Recognition of a RelE/ParE family toxin by a nanobody

The site considered here, on a bacterial type II toxin of the RelE/ParE family, posed a mixed chemical problem. Hydrocarbon side chains lay among arginines, histidines and the polar backbone of a strand and its neighbouring loops. A binder had to cover the nonpolar surface while offering those polar groups something in place of water.

Target sequence: MKILYSRHFIADLDGIADYIRLDNPPRAISFVEELRMVCREIIAVHPRIGRRRPELGADRRSFQTHGRVIYYNYDPKTEVLHFERILGRQNPTLE

Starting nanobody: EVQLVESGGGLVQAGGSLRLSCVASGITISDHAMAWYRQPPGNERDWVATIAVEDTFYADSVKGRFTVSRDNAKNTLYLQMNSLEPEDTATYYCWDYDYAIWGQGTLVTVSS

The predicted pose of the binder on its target:
């Protein structure tokens, strides 16, 4: 399996780290590492774990974790996994 | 507060069946992935099964014997365990991938 990270995904992670760093610098590092572990150890192991999002692209999926949504593409024919964005969820803890 | 509470464990003879439950409170589980893990005595926690929104996945050791499911109306995750073996003896935990929380565990003991 080939795993790719878009420039936007990397920038999204940097933005998450920057936000957390304002109040808790050690947590900024650990939180981003937890998100990278989700990519490598959960999504890459089971690429179909995310909900299909055909309105966003034919192979697009989304996966909710850590109060955020990871958007990625997975092509089962080529086995290419491409992480595109990680964005905040509107209502992560409400009913 | 957010909680996951497992139940349904107990003592069962080899070849028997059990159904575990994991009741969630303070969160809604219907829109994200959930999993079962188990910790055999003296060992690390091992992945057992995952239920995603559109798919399910199983460890090779339980495939064909265990079934993960959920009842969204009851906000409850289930693990149906059939053809139990002594090697299935463990404390079973549910896990929520979104909130990154564990339940307290329920003990399953399979006697030969």
């Amino acid at each position: 399996m080939k795993i790719l990270y878009s420039r936007h995904f990397i920038a999204d992670l940097d933005g998450i780290a920057d936000y957390i760093r304002l109040d808790n610098p050690p947590r900024a590092i650990s939180f981003v590492e937890e998100l990278r572990m989700v990519c490598r150890e959960i999504i890459a192991v089971h690429p179909r774990i995310g909900r299909r999002r055909p309105e966003l692209g034919a192979d697009r999926r989304s996966f909710q974790t850590h109060g955020r949504v990871i958007y990625y593409n997975y092509d089962p024919k080529t086995e290419v996994l491409h992480f595109e964005r990680i964005l905040g969820r509107q209502n992560p803890t409400l009913e | 507060e957010v909680q996951l509470v497992e139940s349904g464990g107990g003592l069962v003879q080899a070849g028997g069946s059990l159904r575990l439950s994991c009741v969630a409170s303070g969160i809604t589980i219907s829109d994200h992935a959930m999993a079962w893990y188990r910790q055999p005595p003296g060992n690390e926690r091992d992945w057992v099964a995952t239920i995603a929104v559109e798919d399910t996945f199983y460890a090779d050791s339980v495939k064909g014997r265990f079934t993960v499911s959920r009842d969204n109306a009851k906000n409850t995750l289930y693990l149906q365990m059939n053809s139990l073996e002594p090697e299935d003896t463990a404390t079973y935990y549910c896990w929520d991938y979104d909130y990154a929380i564990w339940g307290q565990g329920t003990l399953v003991t399979v006697s030969s």

Residues are numbered sequentially along each chain, not by an antibody convention, and all mutations were in the nanobody. The structures and the direction of every change in binding came from computation, with no measurement to confirm them. Each mutant was built from and compared with the baseline, the best design up to that point.

Mutant 1 combined D31E in CDR1 with Y97D in CDR3. D31 had made a backbone hydrogen bond with target Q64, while Y97 lay against target I42, I49 and F63. The pair was predicted to bind far more weakly, and no reliable pose emerged. Burying a carboxylate among nonpolar groups would be costly, although D31E may have contributed.

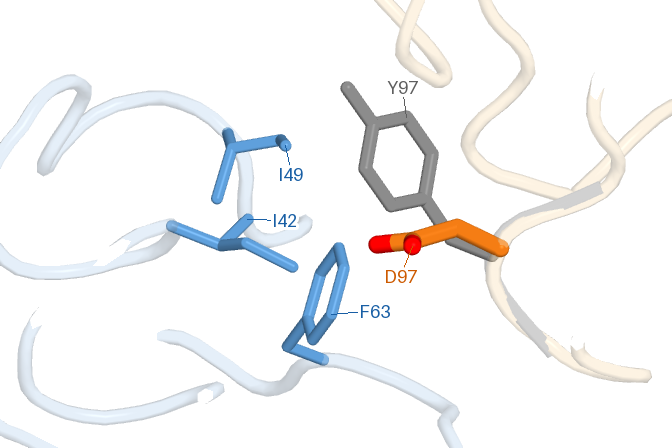
Y97D laid onto the earlier pose near target I42, I49 and F63, with the old side chain gray, the new one orange and target residues blue. Each close-up shows one of several predicted models, with close polar atoms joined by dashes; some don't hold up in repeat predictions, and the text doesn't count them.

Mutant 2 carried F57Y in CDR2 and Y97R. F57 had rested against target H46, R48 and I49, and Y97 against the same nonpolar patch as before. Much weaker binding was predicted, with no dependable placement. A positive charge probably suited that patch poorly too, but the two mutations were not separated.

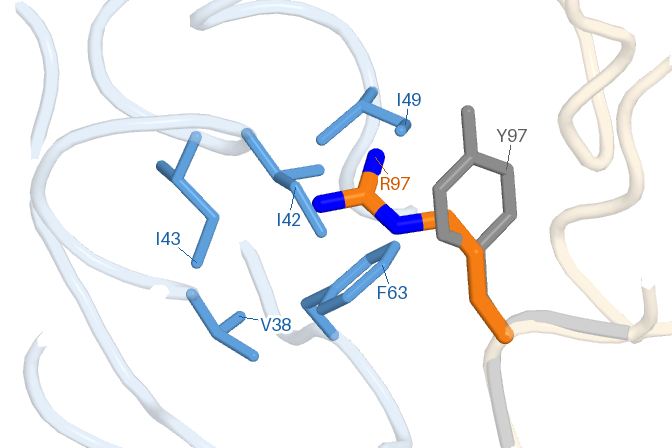
Y97R laid onto the earlier pose, with target V38, I42, I43, I49 and F63.

Mutant 3 paired A52S in CDR2 with D98A in CDR3. A52 had touched target I49; D98 had contacted target Q64, bonded backbone to backbone with H66 and formed a salt bridge with R89. This mutant was predicted to bind far more tightly and became the baseline. S52 still touched I49. The salt bridge was gone, but new backbone hydrogen bonds joined A98 to target G67 and Y97 to target H66. Closer backbone pairing may have outweighed the ion pair, though neither mutation was tested alone.

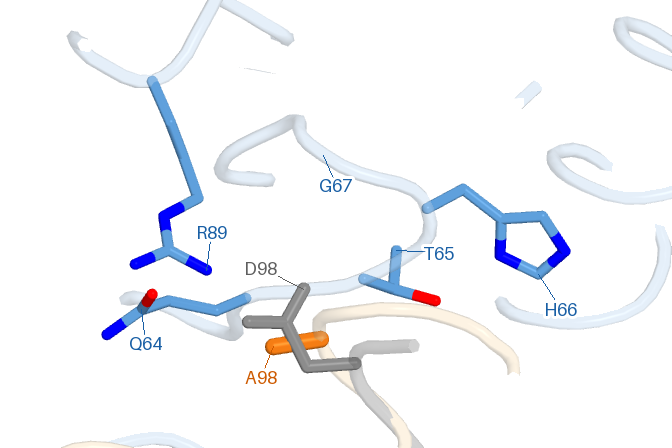
D98A with target Q64, T65, H66, G67 and R89.

Mutant 4 introduced E54Y in CDR2 and Y99F in CDR3. E54 had formed salt bridges with target R52 and R61 and a hydrogen bond to the R52 backbone, while Y99 touched and hydrogen-bonded to target R89. Predicted binding was far weaker, and the pose was uncertain. Both mutations removed a partner for arginine, so either could have been responsible.

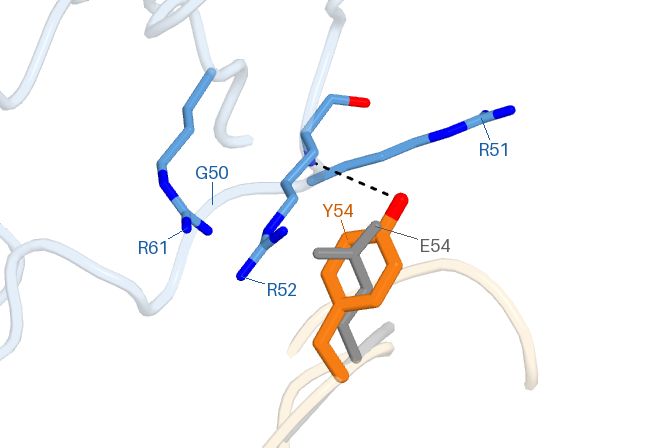
E54Y with target G50, R51, R52 and R61.

Mutant 5 was D55Q, at a CDR2 aspartate that only grazed target R48. It was predicted to bind more weakly. The glutamine reached the R48 backbone with a hydrogen bond, but this apparently did not repay the loss of negative charge beside an arginine.

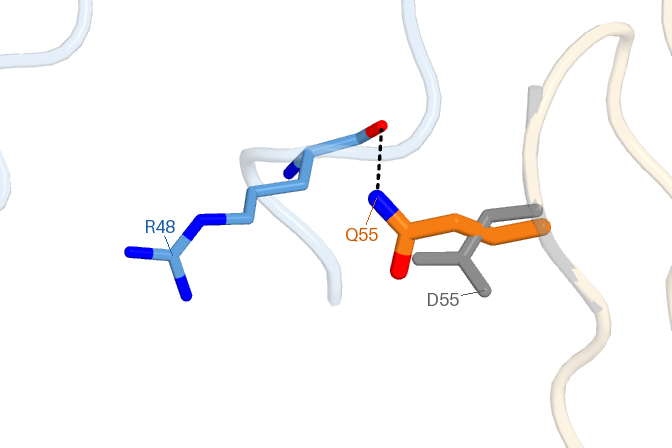
D55Q beside target R48.

Mutant 6 joined F57S to I101W in CDR3. F57 had covered target H46 and I49, whereas I101 had no lasting contact. The prediction was for much weaker binding, without a credible pose. Serine could hardly cover the same surface, although the bulky tryptophan may also have disturbed CDR3.

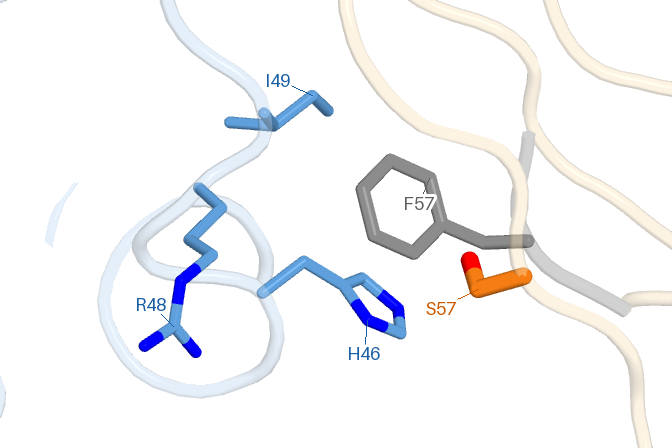
F57S with target H46, R48 and I49.

Mutant 7 combined I27T in CDR1 with Y97F. I27 had made no steady contact; Y97 lay against target I42 and F63 and formed backbone hydrogen bonds with T65 and H66. Tighter binding was predicted, and both mutations entered the baseline. F97 kept these interactions and T27 added none, so the contacts did not explain the gain.

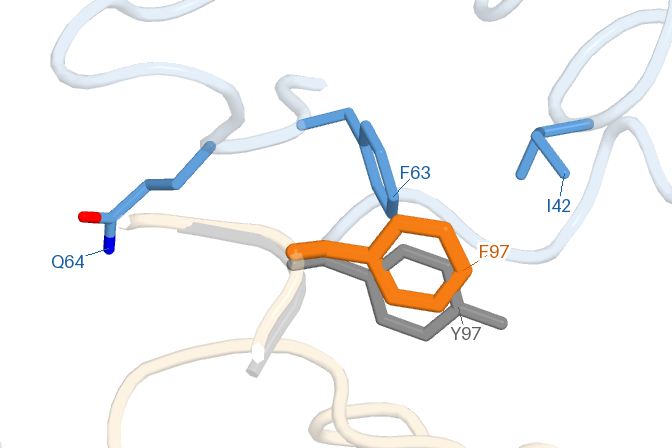
Y97F with target I42, F63 and Q64.

Mutant 8 was Y99D, replacing a tyrosine that by now had no persistent target contact. It was predicted to bind more tightly and was carried forward. D99 formed a salt bridge with target R89, plausibly the source of the gain. Elsewhere, D31 gained a hydrogen bond to target Q64 and S52 one to the target I49 backbone, while H32 and V53 lost contact with the toxin.

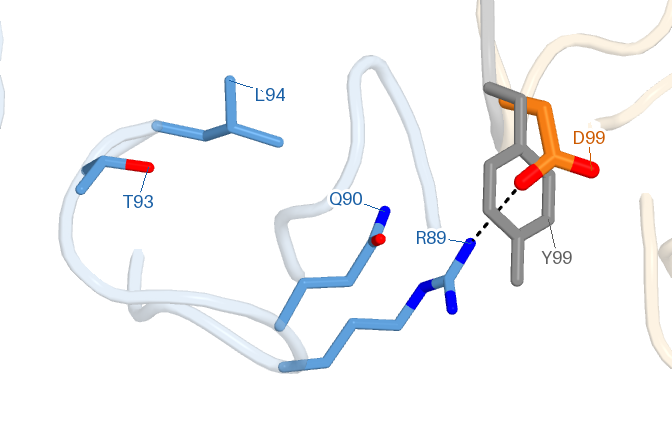
Y99D with target R89, Q90, T93 and L94.

Mutant 9, S52T, altered the serine that touched target I49 and hydrogen-bonded to its backbone. Weaker binding was predicted. The threonine scarcely met I49, neighbouring E54 lost its hydrogen bond and packing with target R52, and D31 lost a bond to target Q64. The extra methyl group probably crowded a close fit.

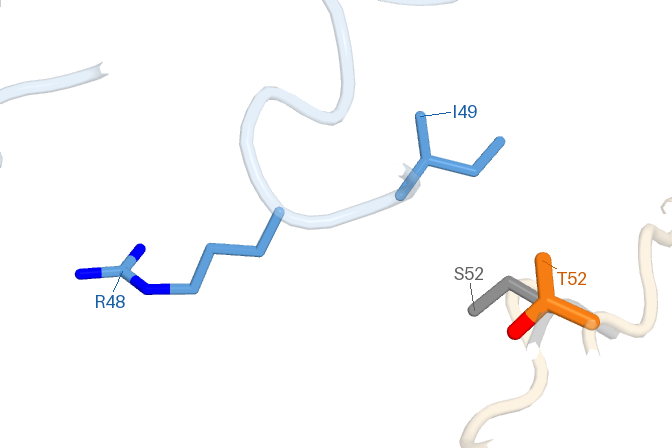
S52T with target R48 and I49.

Mutant 10, F57M, exchanged the ring lying over target H46 and I49 for a flexible chain. Predicted binding was essentially unchanged, and the baseline stood. Methionine touched both residues; V53 gained a contact, while W47, T50 and E54 each lost one. Nonpolar bulk seemed to matter more here than aromaticity.

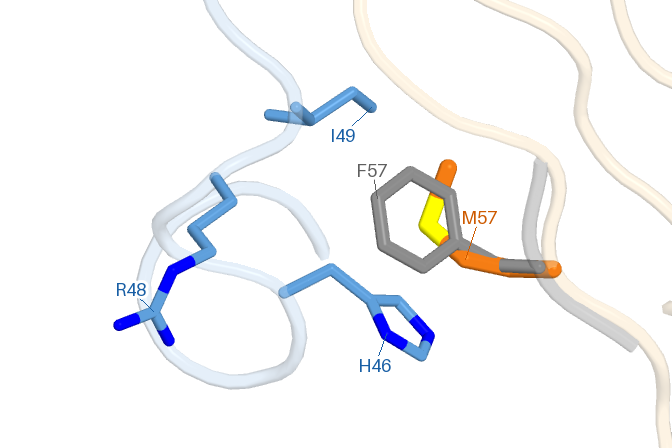
F57M with target H46, R48 and I49.

Mutant 11 carried T27I and A98N. T27 had no steady contact, while A98 touched target Q64 and made backbone hydrogen bonds with H66, G67 and R89. It was predicted to bind much more weakly and could not be placed with confidence. Asparagine may have obstructed the backbone pairing, though the reversion at 27 could share the blame.

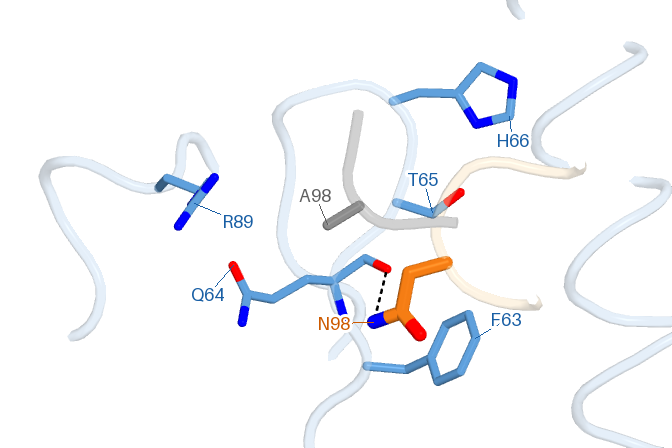
A98N with target F63, Q64, T65, H66 and R89.

Mutant 12 combined S52K and F57A, changing two residues that touched target I49, with F57 also covering target H46. Far weaker binding was predicted, and no trustworthy pose resulted. Lysine brought length and positive charge close to target arginines, while alanine withdrew nonpolar surface; either might have sufficed.

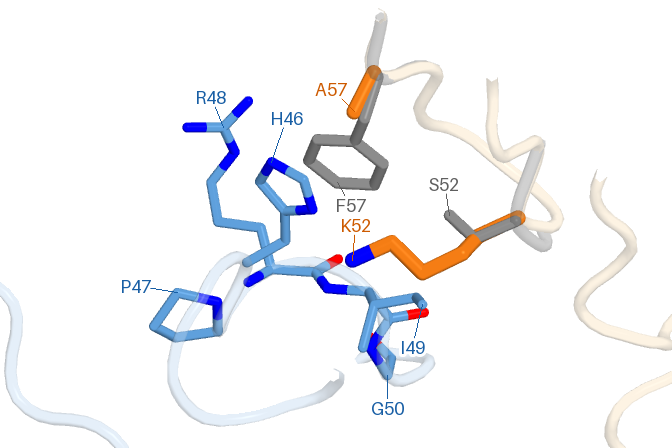
S52K and F57A laid onto the earlier pose, with target H46, P47, R48, I49 and G50.

Mutant 13 made two CDR3 mutations, A98Q and A100G. A98 had paired with the target backbone at H66 and G67, and A100 had touched H66. The mutant was predicted to bind far more weakly, its pose unresolved. Glutamine may have been too large, and glycine may have loosened the loop.

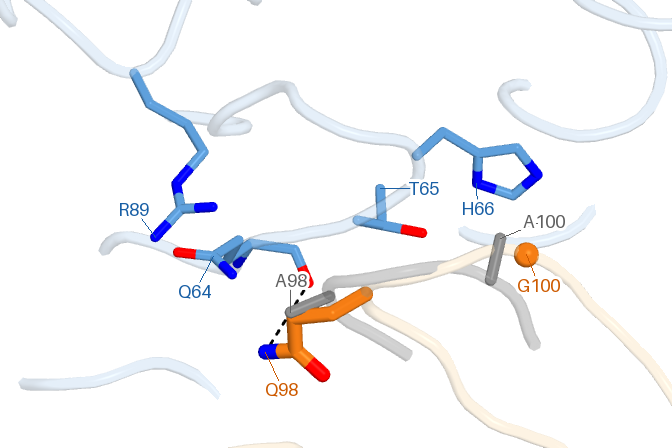
A98Q and A100G with target Q64, T65, H66 and R89.

Mutant 14 was D31H, at an aspartate doubly hydrogen-bonded to target Q64. It was predicted to bind more weakly. Histidine only brushed Q64, suggesting that the ring could not reproduce the bonding geometry of the short carboxylate.

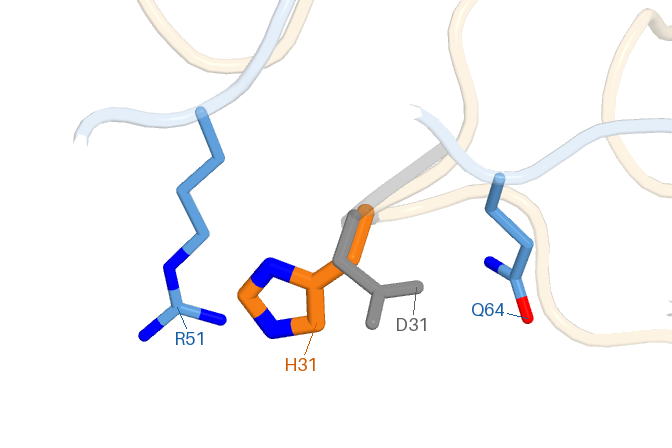
D31H with target R51 and Q64.

Mutant 15 paired D31Y with E54F. D31 had bonded to target Q64, while E54 engaged target R52 and formed a salt bridge with R61. Predicted binding was much weaker, with no convincing pose. Losing two carboxylates against this basic surface was a likely cause, but their shares remained unknown.

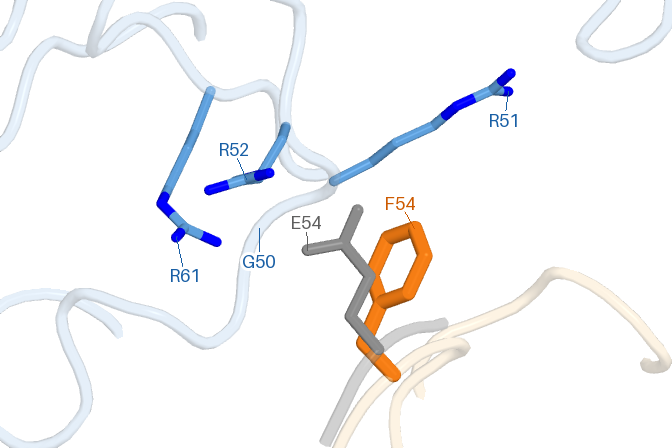
E54F with target G50, R51, R52 and R61.

Mutant 16, D99G, removed the side chain that formed a salt bridge with target R89. The predicted result was far weaker binding. Glycine made only glancing contact with target H66, and the hydrogen bonds that D31 and S52 had gained in mutant 8 disappeared. The ion pair may therefore have steadied the wider interface, although glycine would also add flexibility.

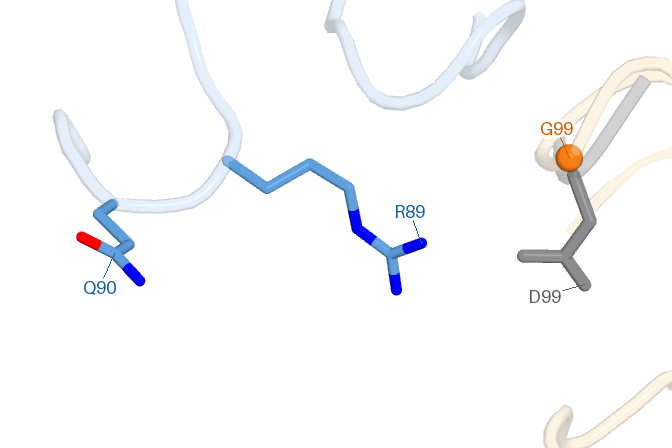
D99G with target R89 and Q90.

Mutant 17 combined F97I with A100V. F97 had contacted target I42 and F63 and made backbone bonds with T65 and H66; A100 had touched H66. It was predicted to bind much more weakly. V100 kept its contact, but I97 lost I42, which nanobody W95 now touched, and the backbone bonds to target H66 from 97 and G67 from 98 were broken. Either branched side chain may have distorted the pairing.

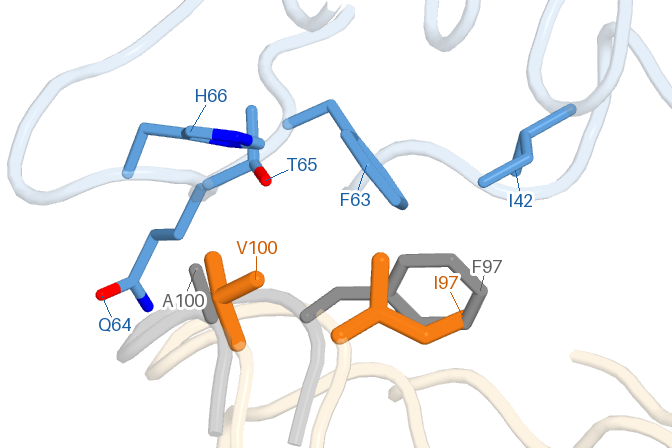
F97I and A100V with target I42, F63, Q64, T65 and H66.

Mutant 18 restored two starting residues through S52A and F97Y. S52 had bonded to the target I49 backbone, and F97 lay against target I42 and F63. Binding was predicted to stay about the same, so the baseline was retained. A52 touched I49 without the hydrogen bond, and Y97 kept the contacts of F97. Unless the effects cancelled, neither hydroxyl mattered much.

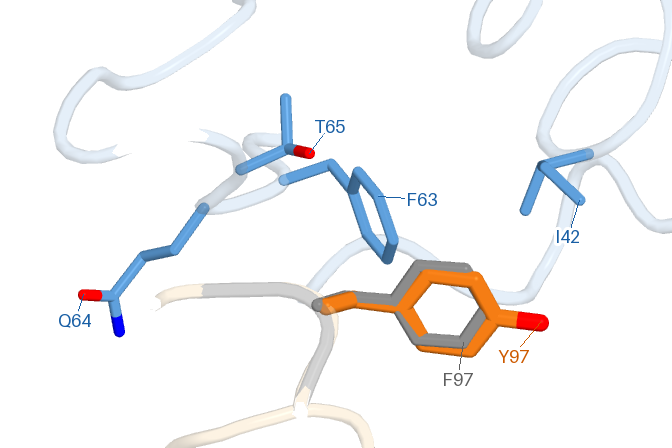
F97Y with target I42, F63, Q64 and T65.

Mutant 19 carried F57Y and F97M, at the rings covering target H46 and I49 and target I42 and F63, respectively. Much weaker binding was predicted. Both replacements kept those contacts, and Y57 added a hydrogen bond to the I49 backbone. However, M97 lost the backbone bond to target H66, and T50, S52 and E54 each lost an interaction. Either mutation may have shifted the fit.

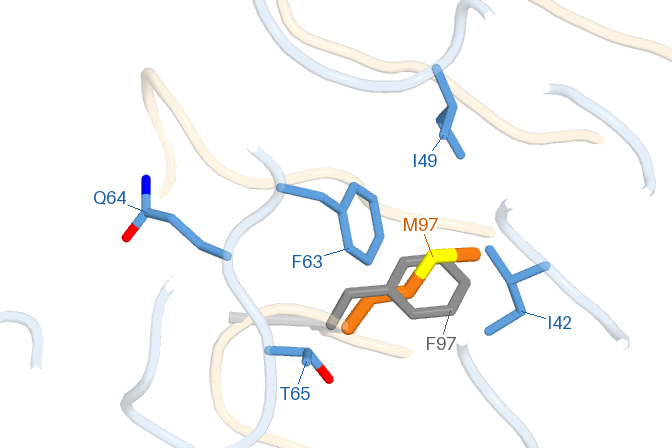
F97M with target I42, I49, F63, Q64 and T65.

The best design overall was mutant 8, carrying I27T, A52S, Y97F, D98A and Y99D. It had a confidently modelled interface and was predicted to bind far more tightly than the starting nanobody.

Final nanobody: EVQLVESGGGLVQAGGSLRLSCVASGTTISDHAMAWYRQPPGNERDWVATISVEDTFYADSVKGRFTVSRDNAKNTLYLQMNSLEPEDTATYYCWDFADAIWGQGTLVTVSS

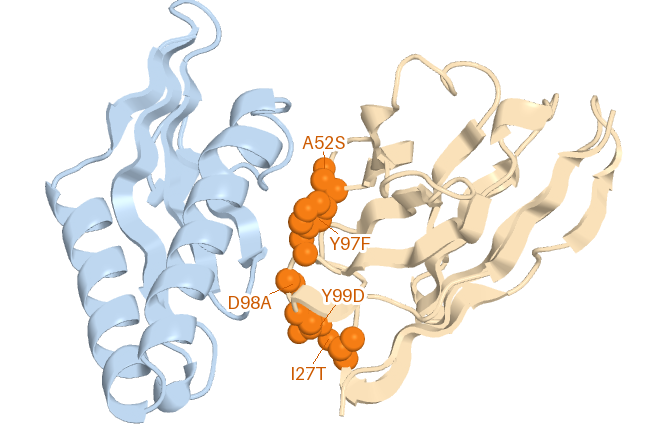
The final complex, with the target pale blue, the binder pale orange and side chains that differ from the start as orange spheres.

The predictions favored a CDR3 paired closely with the target backbone around T65 to G67, with phenylalanine or tyrosine at nanobody position 97 against target I42 and F63, and alanine at 98 and 100. In CDR2, they favored serine or alanine at 52 and phenylalanine or methionine at 57, over target I49. Carboxylates supplied the polar contacts: nanobody D31 to target Q64, E54 to R52 and R61, D55 to R48, and D99 to R89. The predictions argued against removing those acids or enlarging 52 and, on the less certain evidence of double mutants, against a charged or nonaromatic residue at 97, a larger one at 98, or a small one or tyrosine at 57.